# Shaping a minibinder for an actinomycete AB hydrolase-1 domain protein

The target is an AB hydrolase-1 domain-containing protein from Actinomycetes, possibly one domain of it: MTDFESVWSDLQGVTFEQGYLTTAQGVRTRYLRAGEPDRPLLMLLHGSGGHAEAYVRNLAAHAEHFWTWAIDMLGHGYTDKPGHPLEIRHYVEHLMAVLCAIGAQRASISGESLGGWVAARAAV

The starting binder has 68 residues: MELKDASFEELRELIRRIVRQNPELIDEDGIAVIPFRTRRGTVLIRWAFDKESLEPKGDFTVHFVLDL

This is the structural model for those sequences.
């Protein structure tokens, strides 16, 4: 028997979407997003060993003002996992490729721990 | 030290040192916000600190607006 309340929770009151995009470099990337596309873009980056679900409550909170995205960074969660050790440049290249695939001309980037380091390195 | 060359631990230690040397950066809620000028704009680093011990609490976050 299908859990009716679980299905209702997933359909009713869902404040975010789950999906995948593929970067120009062929990286299949899992994201969660919420809010209206005409709002300023906000990109949320998780910490080491994490994934986009760390941001479910933040997506809801920001959606009124931002088109808010959270991705599984390269090698994490449901995003593609390369078969080689990852360095900071790989994470930054992936982030930039994701933003390009979205078609963003401007994005607010917010990251915690590892994601914060990625954001800081993208700025330089 | 430049952000482009910092390891994760070097960045953590740099921020920790700045706040411990400048405790007035810690606001009423125990939050320090440290701006860093970069070639692409200003990066804001936020980190909670214990106001008495001047030790960080939890992990820092980084906020930056990127023009593509």
């Amino acid at each position: 028997m299908t859990d009716f309340e679980s299905v209702w929770s997933d359909l009713q009151g869902v404040t975010f979407e789950q999906g995948y995009l593929t970067t120009a470099q062929g990286v299949r990337t899992r994201y969660l997003r919420a809010g209206e596309p005409d709002r300023p873009l906000l990109m949320l980056l998780h910490g080491s060993g994490g994934h986009a679900e760390a941001y479910v409550r933040n997506l809801a909170a920001h959606a009124e003002h931002f088109w808010t995205w959270a991705i599984d960074m390269l090698g994490h969660g449901y995003t593609d996992k390369p078969g080689h050790p990852l360095e900071i440049r790989h994470y930054v290249e992936h982030l930039m490729a994701v933003l390009c695939a979205i078609g963003a001309q401007r994005a607010s980037i917010s990251g915690e721990s590892l994601g914060g380091w990625v954001a800081a390195r993208a700025a330089v | 030290m430049e952000l482009k060359d910092a390891s994760f631990e070097e960045l953590r230690e740099l921020i920790r040192r700045i706040v411990r040397q400048n405790p007035e950066l810690i606001d009423e809620d125990g939050i320090a916000v440290i701006p860093f000028r970069t070639r692409r704009g200003t990066v804001l680093i936020r980190w909670a600190f214990d106001k008495e011990s001047l030790e960080p609490k939890g992990d820092f976050t980084v906020h930056f607006v990127l023009d593509l």

The site comprises the target's Arg106–Glu112 strand, the neighboring helices bearing Met96 and Trp117, and the chain end at Val124. The binder's third strand pairs with that target strand, while its N-terminal region and the loop around Arg39 meet the target's Trp117–Val124 stretch.

All structures and binding effects here come from a predictive model, with none measured in a laboratory. Each round mutates the baseline, the best binder so far.

## The binder's N-terminal region and second strand

Round 1: What do Leu3 to Met and Ser7 to Thr do?

Prediction: The pair comes out behind in the prediction. Leu3 rests against target Val124, whereas Met3 finds no steady partner, perhaps because it is more flexible. Position 7 only grazes target Trp117 either way.

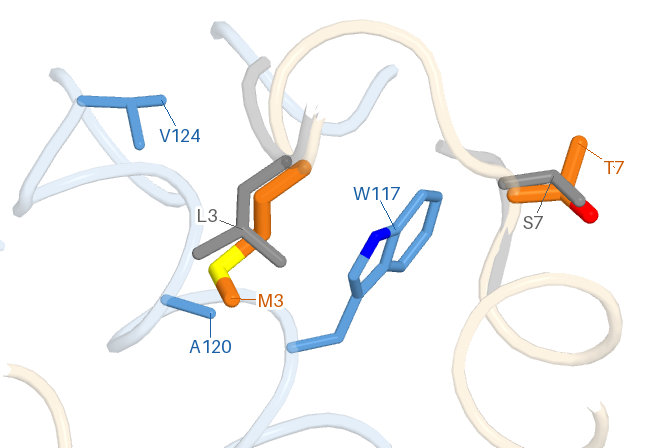
Leu3 to Met and Ser7 to Thr near target Trp117, Ala120 and Val124, with old side chains gray, new ones orange and target residues blue. Only one of the repeated predictions is pictured each time, with dashes for its possible hydrogen bonds; a bond that most other predictions lack is treated as absent in the text.

Round 2: How about Leu11 to Gln with Val43 to Thr?

Prediction: This underperforms badly in silico, and the model cannot place the binder with confidence. Leu11, in the first helix, only brushes target Trp117 and Ala120, as Val43 in the second strand does Ala123. Making both polar may weaken the binder's own hydrophobic core.

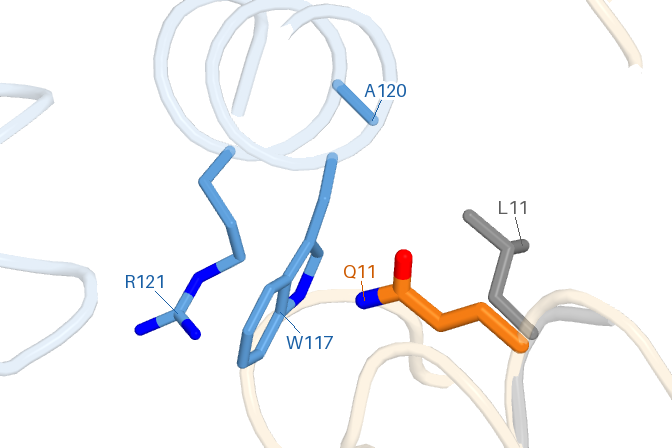
Leu11 to Gln near target Trp117, Ala120 and Arg121.

## The paired strand and its flanks

Round 3: What follows from Phe64 to Val and Leu66 to Met?

Prediction: The design comes out far ahead in the prediction and becomes the baseline. Both strand positions keep their backbone hydrogen bonds, to target Ile109 and Ala107 respectively. Val64 gives up the ring's contact with target Ala123, while Met66 retains Met96 and also reaches Ile109, Ala122 and Ala123. A smaller residue at 64 may make room for its neighbor in this hydrophobic groove, though neither mutation is tested alone.

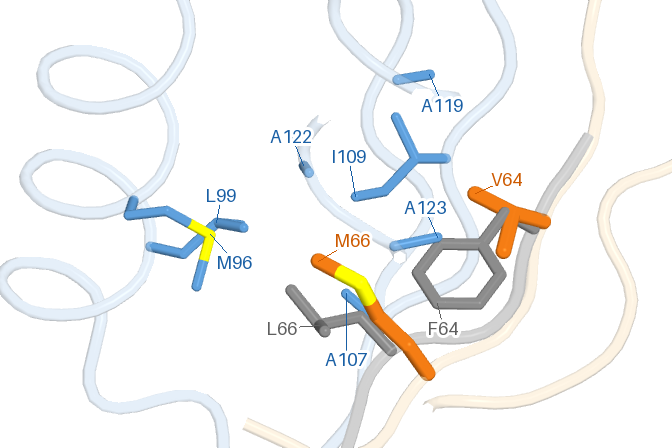
Phe64 to Val and Leu66 to Met among target Met96, Ile109, Ala122 and Ala123.

Round 4: How does the binder respond to Leu3 to Tyr and Met66 to Val?

Prediction: The change is computed to be strongly unfavorable. Val66 keeps its backbone bond but seems too short to reach target Met96 and Ala122. Tyr3 leaves target Val124, and binder Lys4 and Ala6 lose their backbone hydrogen bonds to the target, so either end could be responsible.

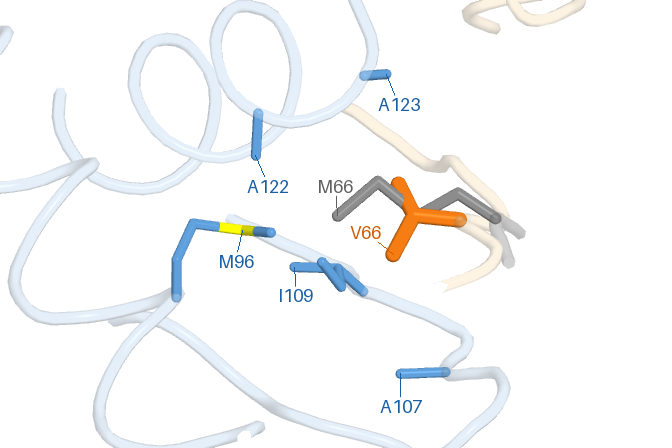
Met66 to Val beside target Met96, Ile109, Ala122 and Ala123.

Round 5: What about Phe60 to Trp and Met66 to Leu?

Prediction: The result is about level, and the baseline stays. Trp60 trades target Gly116 for Trp117 and adds a hydrogen bond to Ser113. Leu66 loses target Met96 but holds Ile109, Ala122 and Ala123. Leucine thus appears workable beside Val64, unless Trp60 is masking a cost.

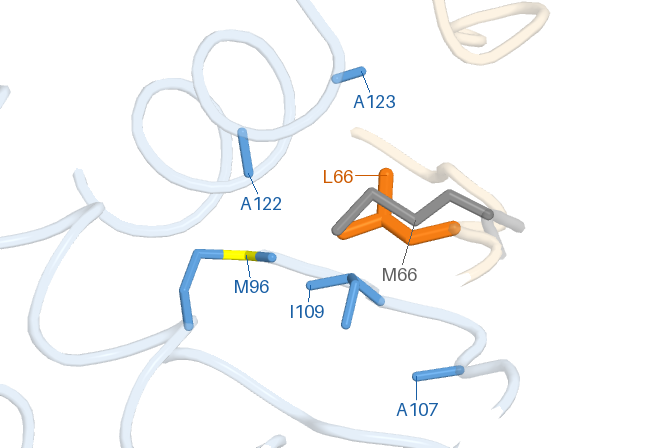
Met66 to Leu with target Met96, Ile109, Ala122 and Ala123.

Round 6: Where do Leu11 to Gln and Leu68 to Val lead?

Prediction: They come out far behind in the prediction. At the binder's C-terminus, Val68 keeps leucine's contacts with target Leu99, Ala104, Gln105 and Arg106. Gln11 gains a hydrogen bond to target Trp117, but binder Leu3 and Ala6 lose their holds. As in round 2, a polar residue at 11 may unsettle the N-terminal region.

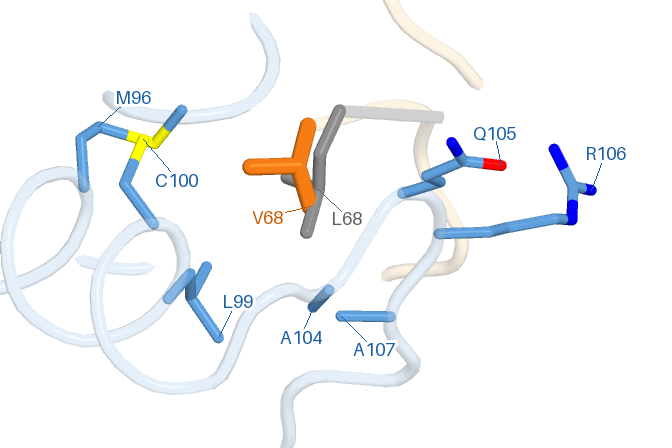
Leu68 to Val near target Leu99, Ala104, Gln105 and Arg106.

Round 7: What happens with Phe8 to Trp and Arg39 to Tyr?

Prediction: The pair underperforms by a wide margin in silico. Trp8 stays against target Trp117 but loses Ser113, and binder Ala6 drops its bonds to target Trp117 and Arg121. The larger ring may displace that loop. Tyr39 also loses arginine's faint contact with target Ala123 and Val124.

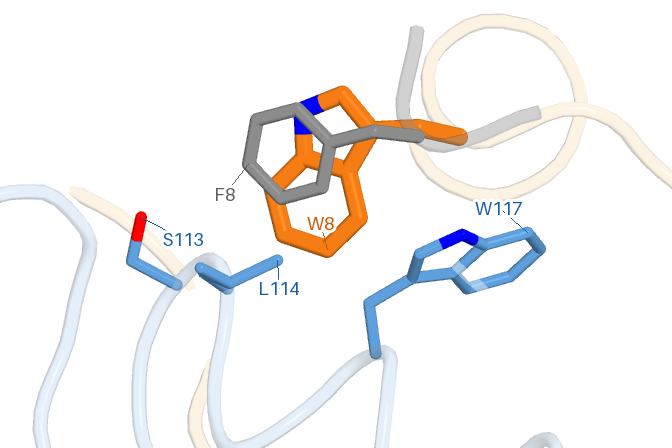
Phe8 to Trp beside target Ser113, Leu114 and Trp117.

Round 8: How do Ser7 to Trp and Leu68 to Asn fare?

Prediction: They are computed to be highly unfavorable, with no reliable binding arrangement to inspect. Polar asparagine plausibly suits the patch at target Leu99 and Ala104 less well than leucine does. Tryptophan also adds bulk where serine barely meets target Trp117.

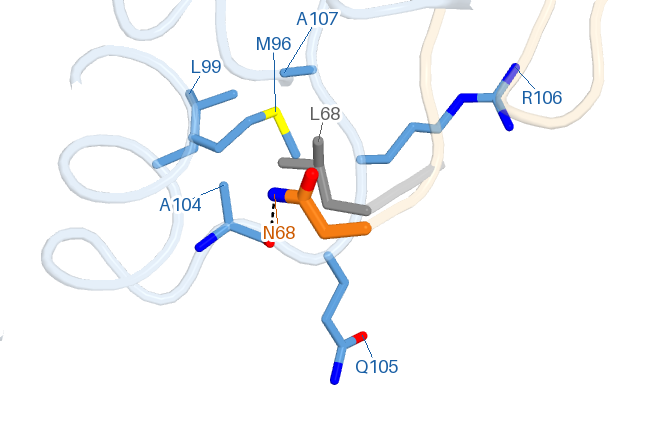
Leu68 to Asn near target Leu99, Ala104, Gln105 and Arg106.

## The target helix and chain end

Round 9: What is the effect of Arg40 to Glu and Val62 to Ala?

Prediction: The computed outcome hardly moves, and the baseline stands. Glu40 leans on target Ala123 as arginine does, despite the reversed charge. Ala62 loses target Ala120 but keeps Gly116 and the backbone bond to Gly111, which may be what counts here. Binder Asp59 also escapes the like charge of target Glu112 and bonds to Ser113, possibly offsetting a loss.

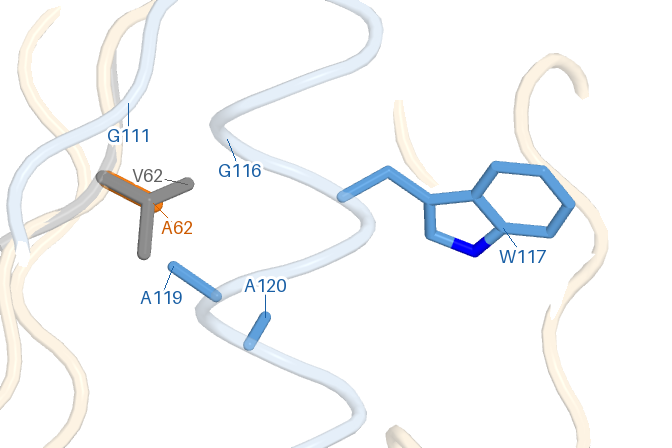
Val62 to Ala by target Gly111, Gly116 and Ala120.

Round 10: And Arg39 to Met with Arg40 to Met?

Prediction: This version underperforms in silico. Met40 preserves the contact with target Ala123, while Met39 has no stable partner. The contacts change too little to explain the result, though this loop may prefer polar side chains.

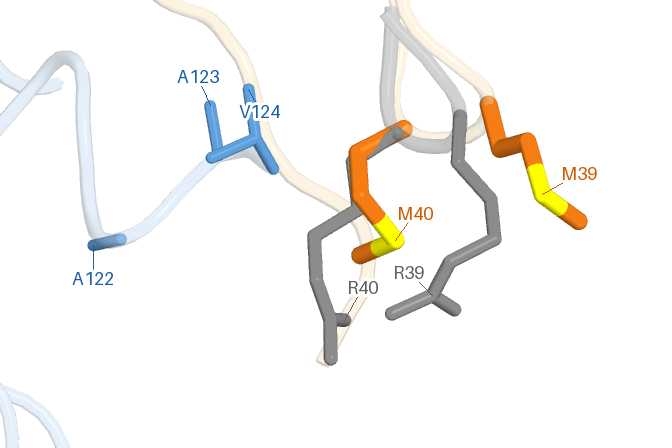
Arg39 to Met and Arg40 to Met near target Ala122, Ala123 and Val124.

Round 11: What comes of Lys4 to Tyr and Asp5 to Glu?

Prediction: The mutations are computed to be unfavorable. Tyr4 still touches target Val124 but loses the backbone hydrogen bond to Arg121, suggesting a shifted loop. Position 5 makes no lasting contact in either form. Farther away, binder Phe60 stops packing against target Ser113 and Gly116.

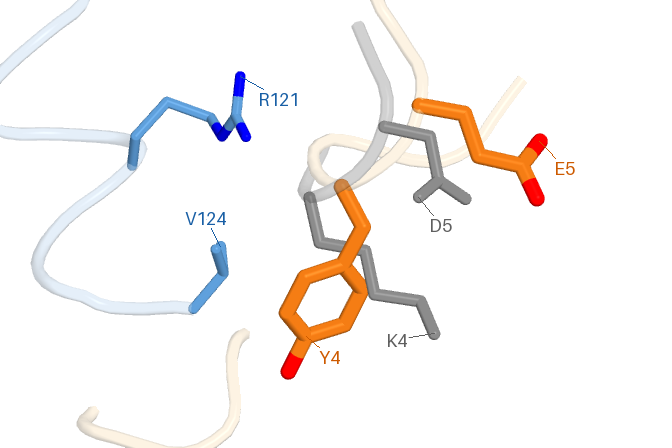
Lys4 to Tyr and Asp5 to Glu near target Arg121 and Val124.

## Along the strand and around its ends

Round 12: How does the strand take Val65 to Pro and Met66 to Ile?

Prediction: The design falls far behind in the prediction. Val65 lies against target Arg106 and Ser108, whereas Pro65 only skims the target strand. Proline lacks a backbone NH and may distort the binder's sheet. Ile66 keeps its bond to target Ala107 but loses Met96 and Ala123.

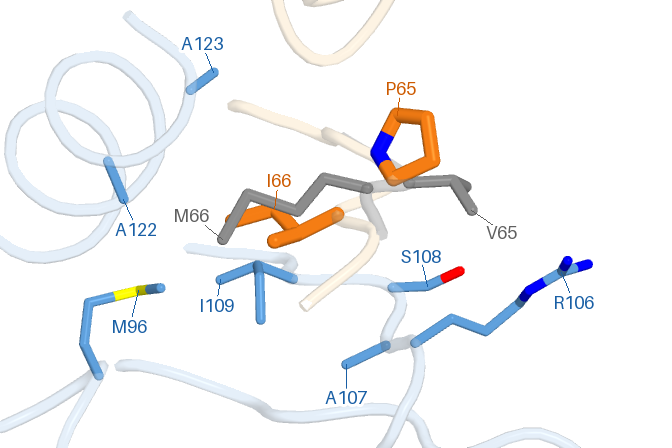
Val65 to Pro and Met66 to Ile with target Met96, Arg106, Ser108 and Ile109.

Round 13: What do Leu3 to Arg and Asp67 to Ser bring?

Prediction: They underperform severely in silico. Neutral Ser67 cannot form aspartate's salt bridge with target Arg106, and charged Arg3 abandons the hydrophobic contact with target Val124. Either loss could matter.

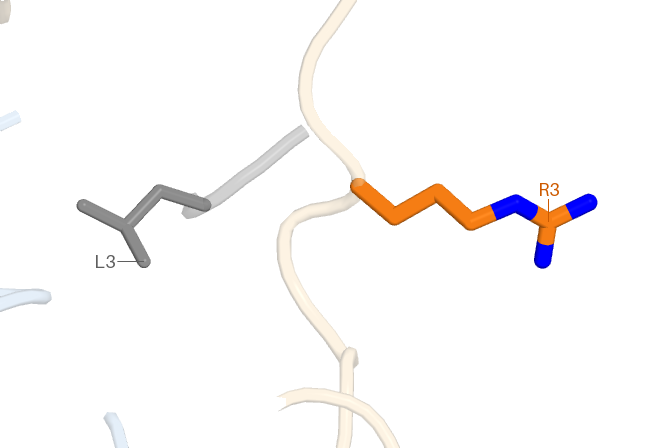
Leu3 to Arg, with the old binder laid onto the new pose and no target residue near enough to draw.

Round 14: What about Phe60 to Met with Leu68 to Pro?

Prediction: The combination is computed to be very unfavorable. Met60 loses the backbone bond to target Ser113, and Pro68, having no NH to donate, loses the one to target Gln105. These bonds bracket the paired strand, which seems to loosen: binder Val64 and Val65 lose packing too.

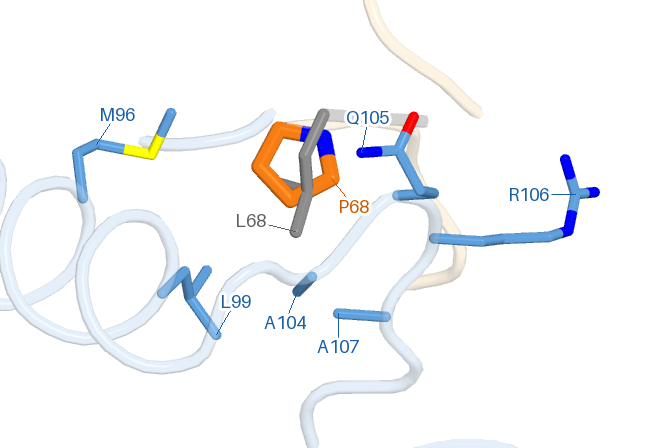
Leu68 to Pro beside target Leu99, Ala104, Gln105 and Arg106.

Round 15: How do Phe8 to Val and Phe60 to Asn compare?

Prediction: They roughly tie with the baseline, which is kept. Val8 loses target Ser113 but retains Trp117 and touches Ile88. Asn60 preserves the backbone bond to target Ser113 and adds hydrogen bonds to Ser113 and Trp117. Binder Leu11, Arg12 and Ile15 close in on that tryptophan, perhaps compensating for the missing rings.

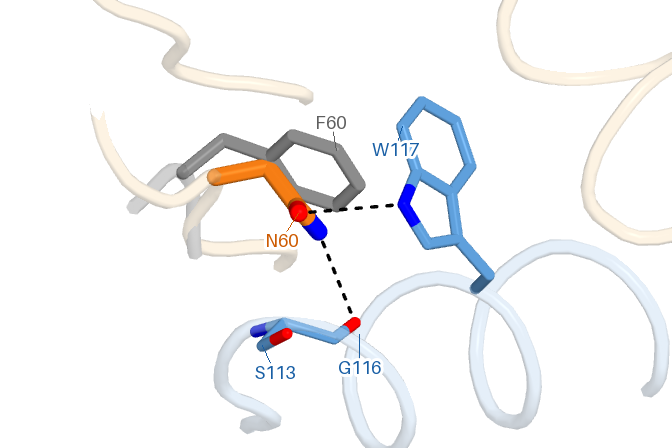
Phe60 to Asn by target Ser113, Gly116 and Trp117.

Round 16: What results from Glu55 to Ala and Leu68 to Val?

Prediction: The pair outperforms in silico and becomes the baseline. Loop position 55 has no steady target contact before or after, and Val68 keeps all of leucine's partners, including the backbone bond to target Gln105. The contacts therefore do not explain the gain. Valine's acceptance here does point to Gln11 as the likelier problem in round 6.

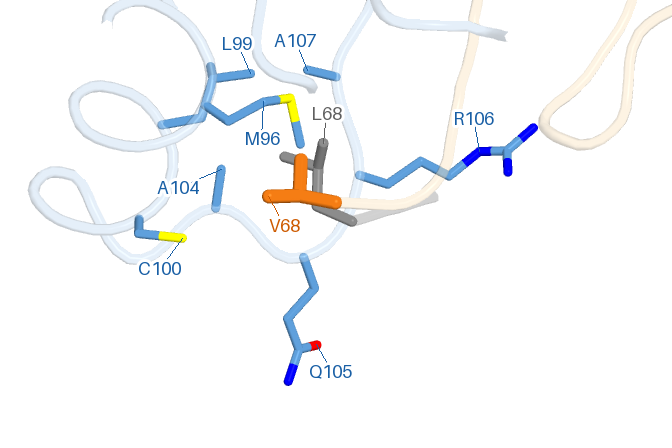
Leu68 to Val among target Leu99, Ala104, Gln105 and Arg106.

Round 17: What happens with Lys4 to Gly and Val65 to Pro?

Prediction: This comes out behind in the prediction. Gly4 keeps the backbone bond to target Arg121 but has no side chain to lay against Val124. Pro65 again makes only glancing contact with target Arg106 and Ser108, consistent with a poor fit in the strand.

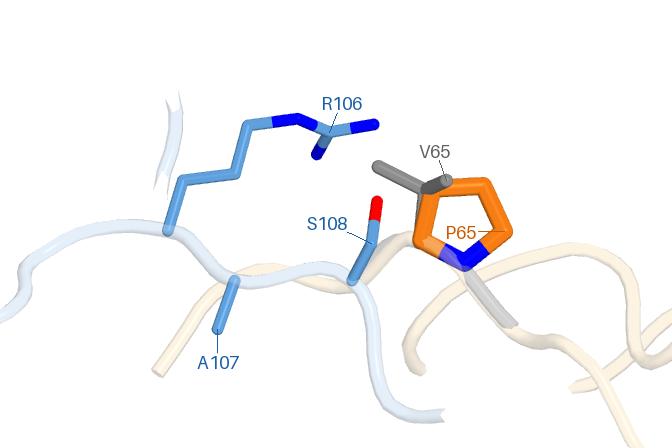
Val65 to Pro opposite target Arg106, Ala107 and Ser108.

## What this target wants from a binder

The best design carries Glu55 to Ala, Phe64 to Val, Leu66 to Met and Leu68 to Val. It comes out far ahead of the start in the prediction, with a confidently modelled interface: MELKDASFEELRELIRRIVRQNPELIDEDGIAVIPFRTRRGTVLIRWAFDKESLAPKGDFTVHVVMDV

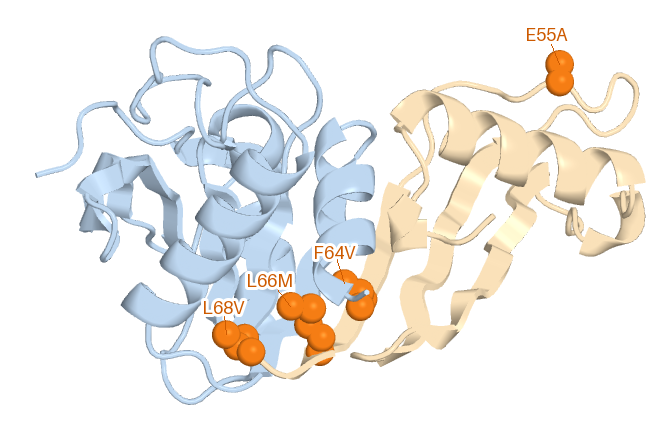
The whole final complex, with the target pale blue, the binder pale orange and side chains that differ from the start as orange spheres.

The predictions favor an unbroken strand pairing, with binder positions 60, 62, 64, 66 and 68 bonded through the backbone to target Ser113, Gly111, Ile109, Ala107 and Gln105. Facing the hydrophobic groove, they favor a small residue at 62, compact valine at 64, methionine or possibly leucine at 66, and valine or leucine at 68. Val65 and acidic Asp67 suit target Arg106. Position 60 accommodates phenylalanine, tryptophan or asparagine, each keeping the backbone bond.

Along the target helix and chain end, the predictions favor retaining binder Leu3 and Lys4 against Val124, phenylalanine or valine at 8 against Trp117, and hydrophobic Leu11. Since the mutations come in pairs, individual blame is uncertain. The computed results nevertheless argue against proline at 65 or 68, valine or isoleucine at 66, glutamine at 11, asparagine at 68, tryptophan at 7 or 8, and replacing Arg39.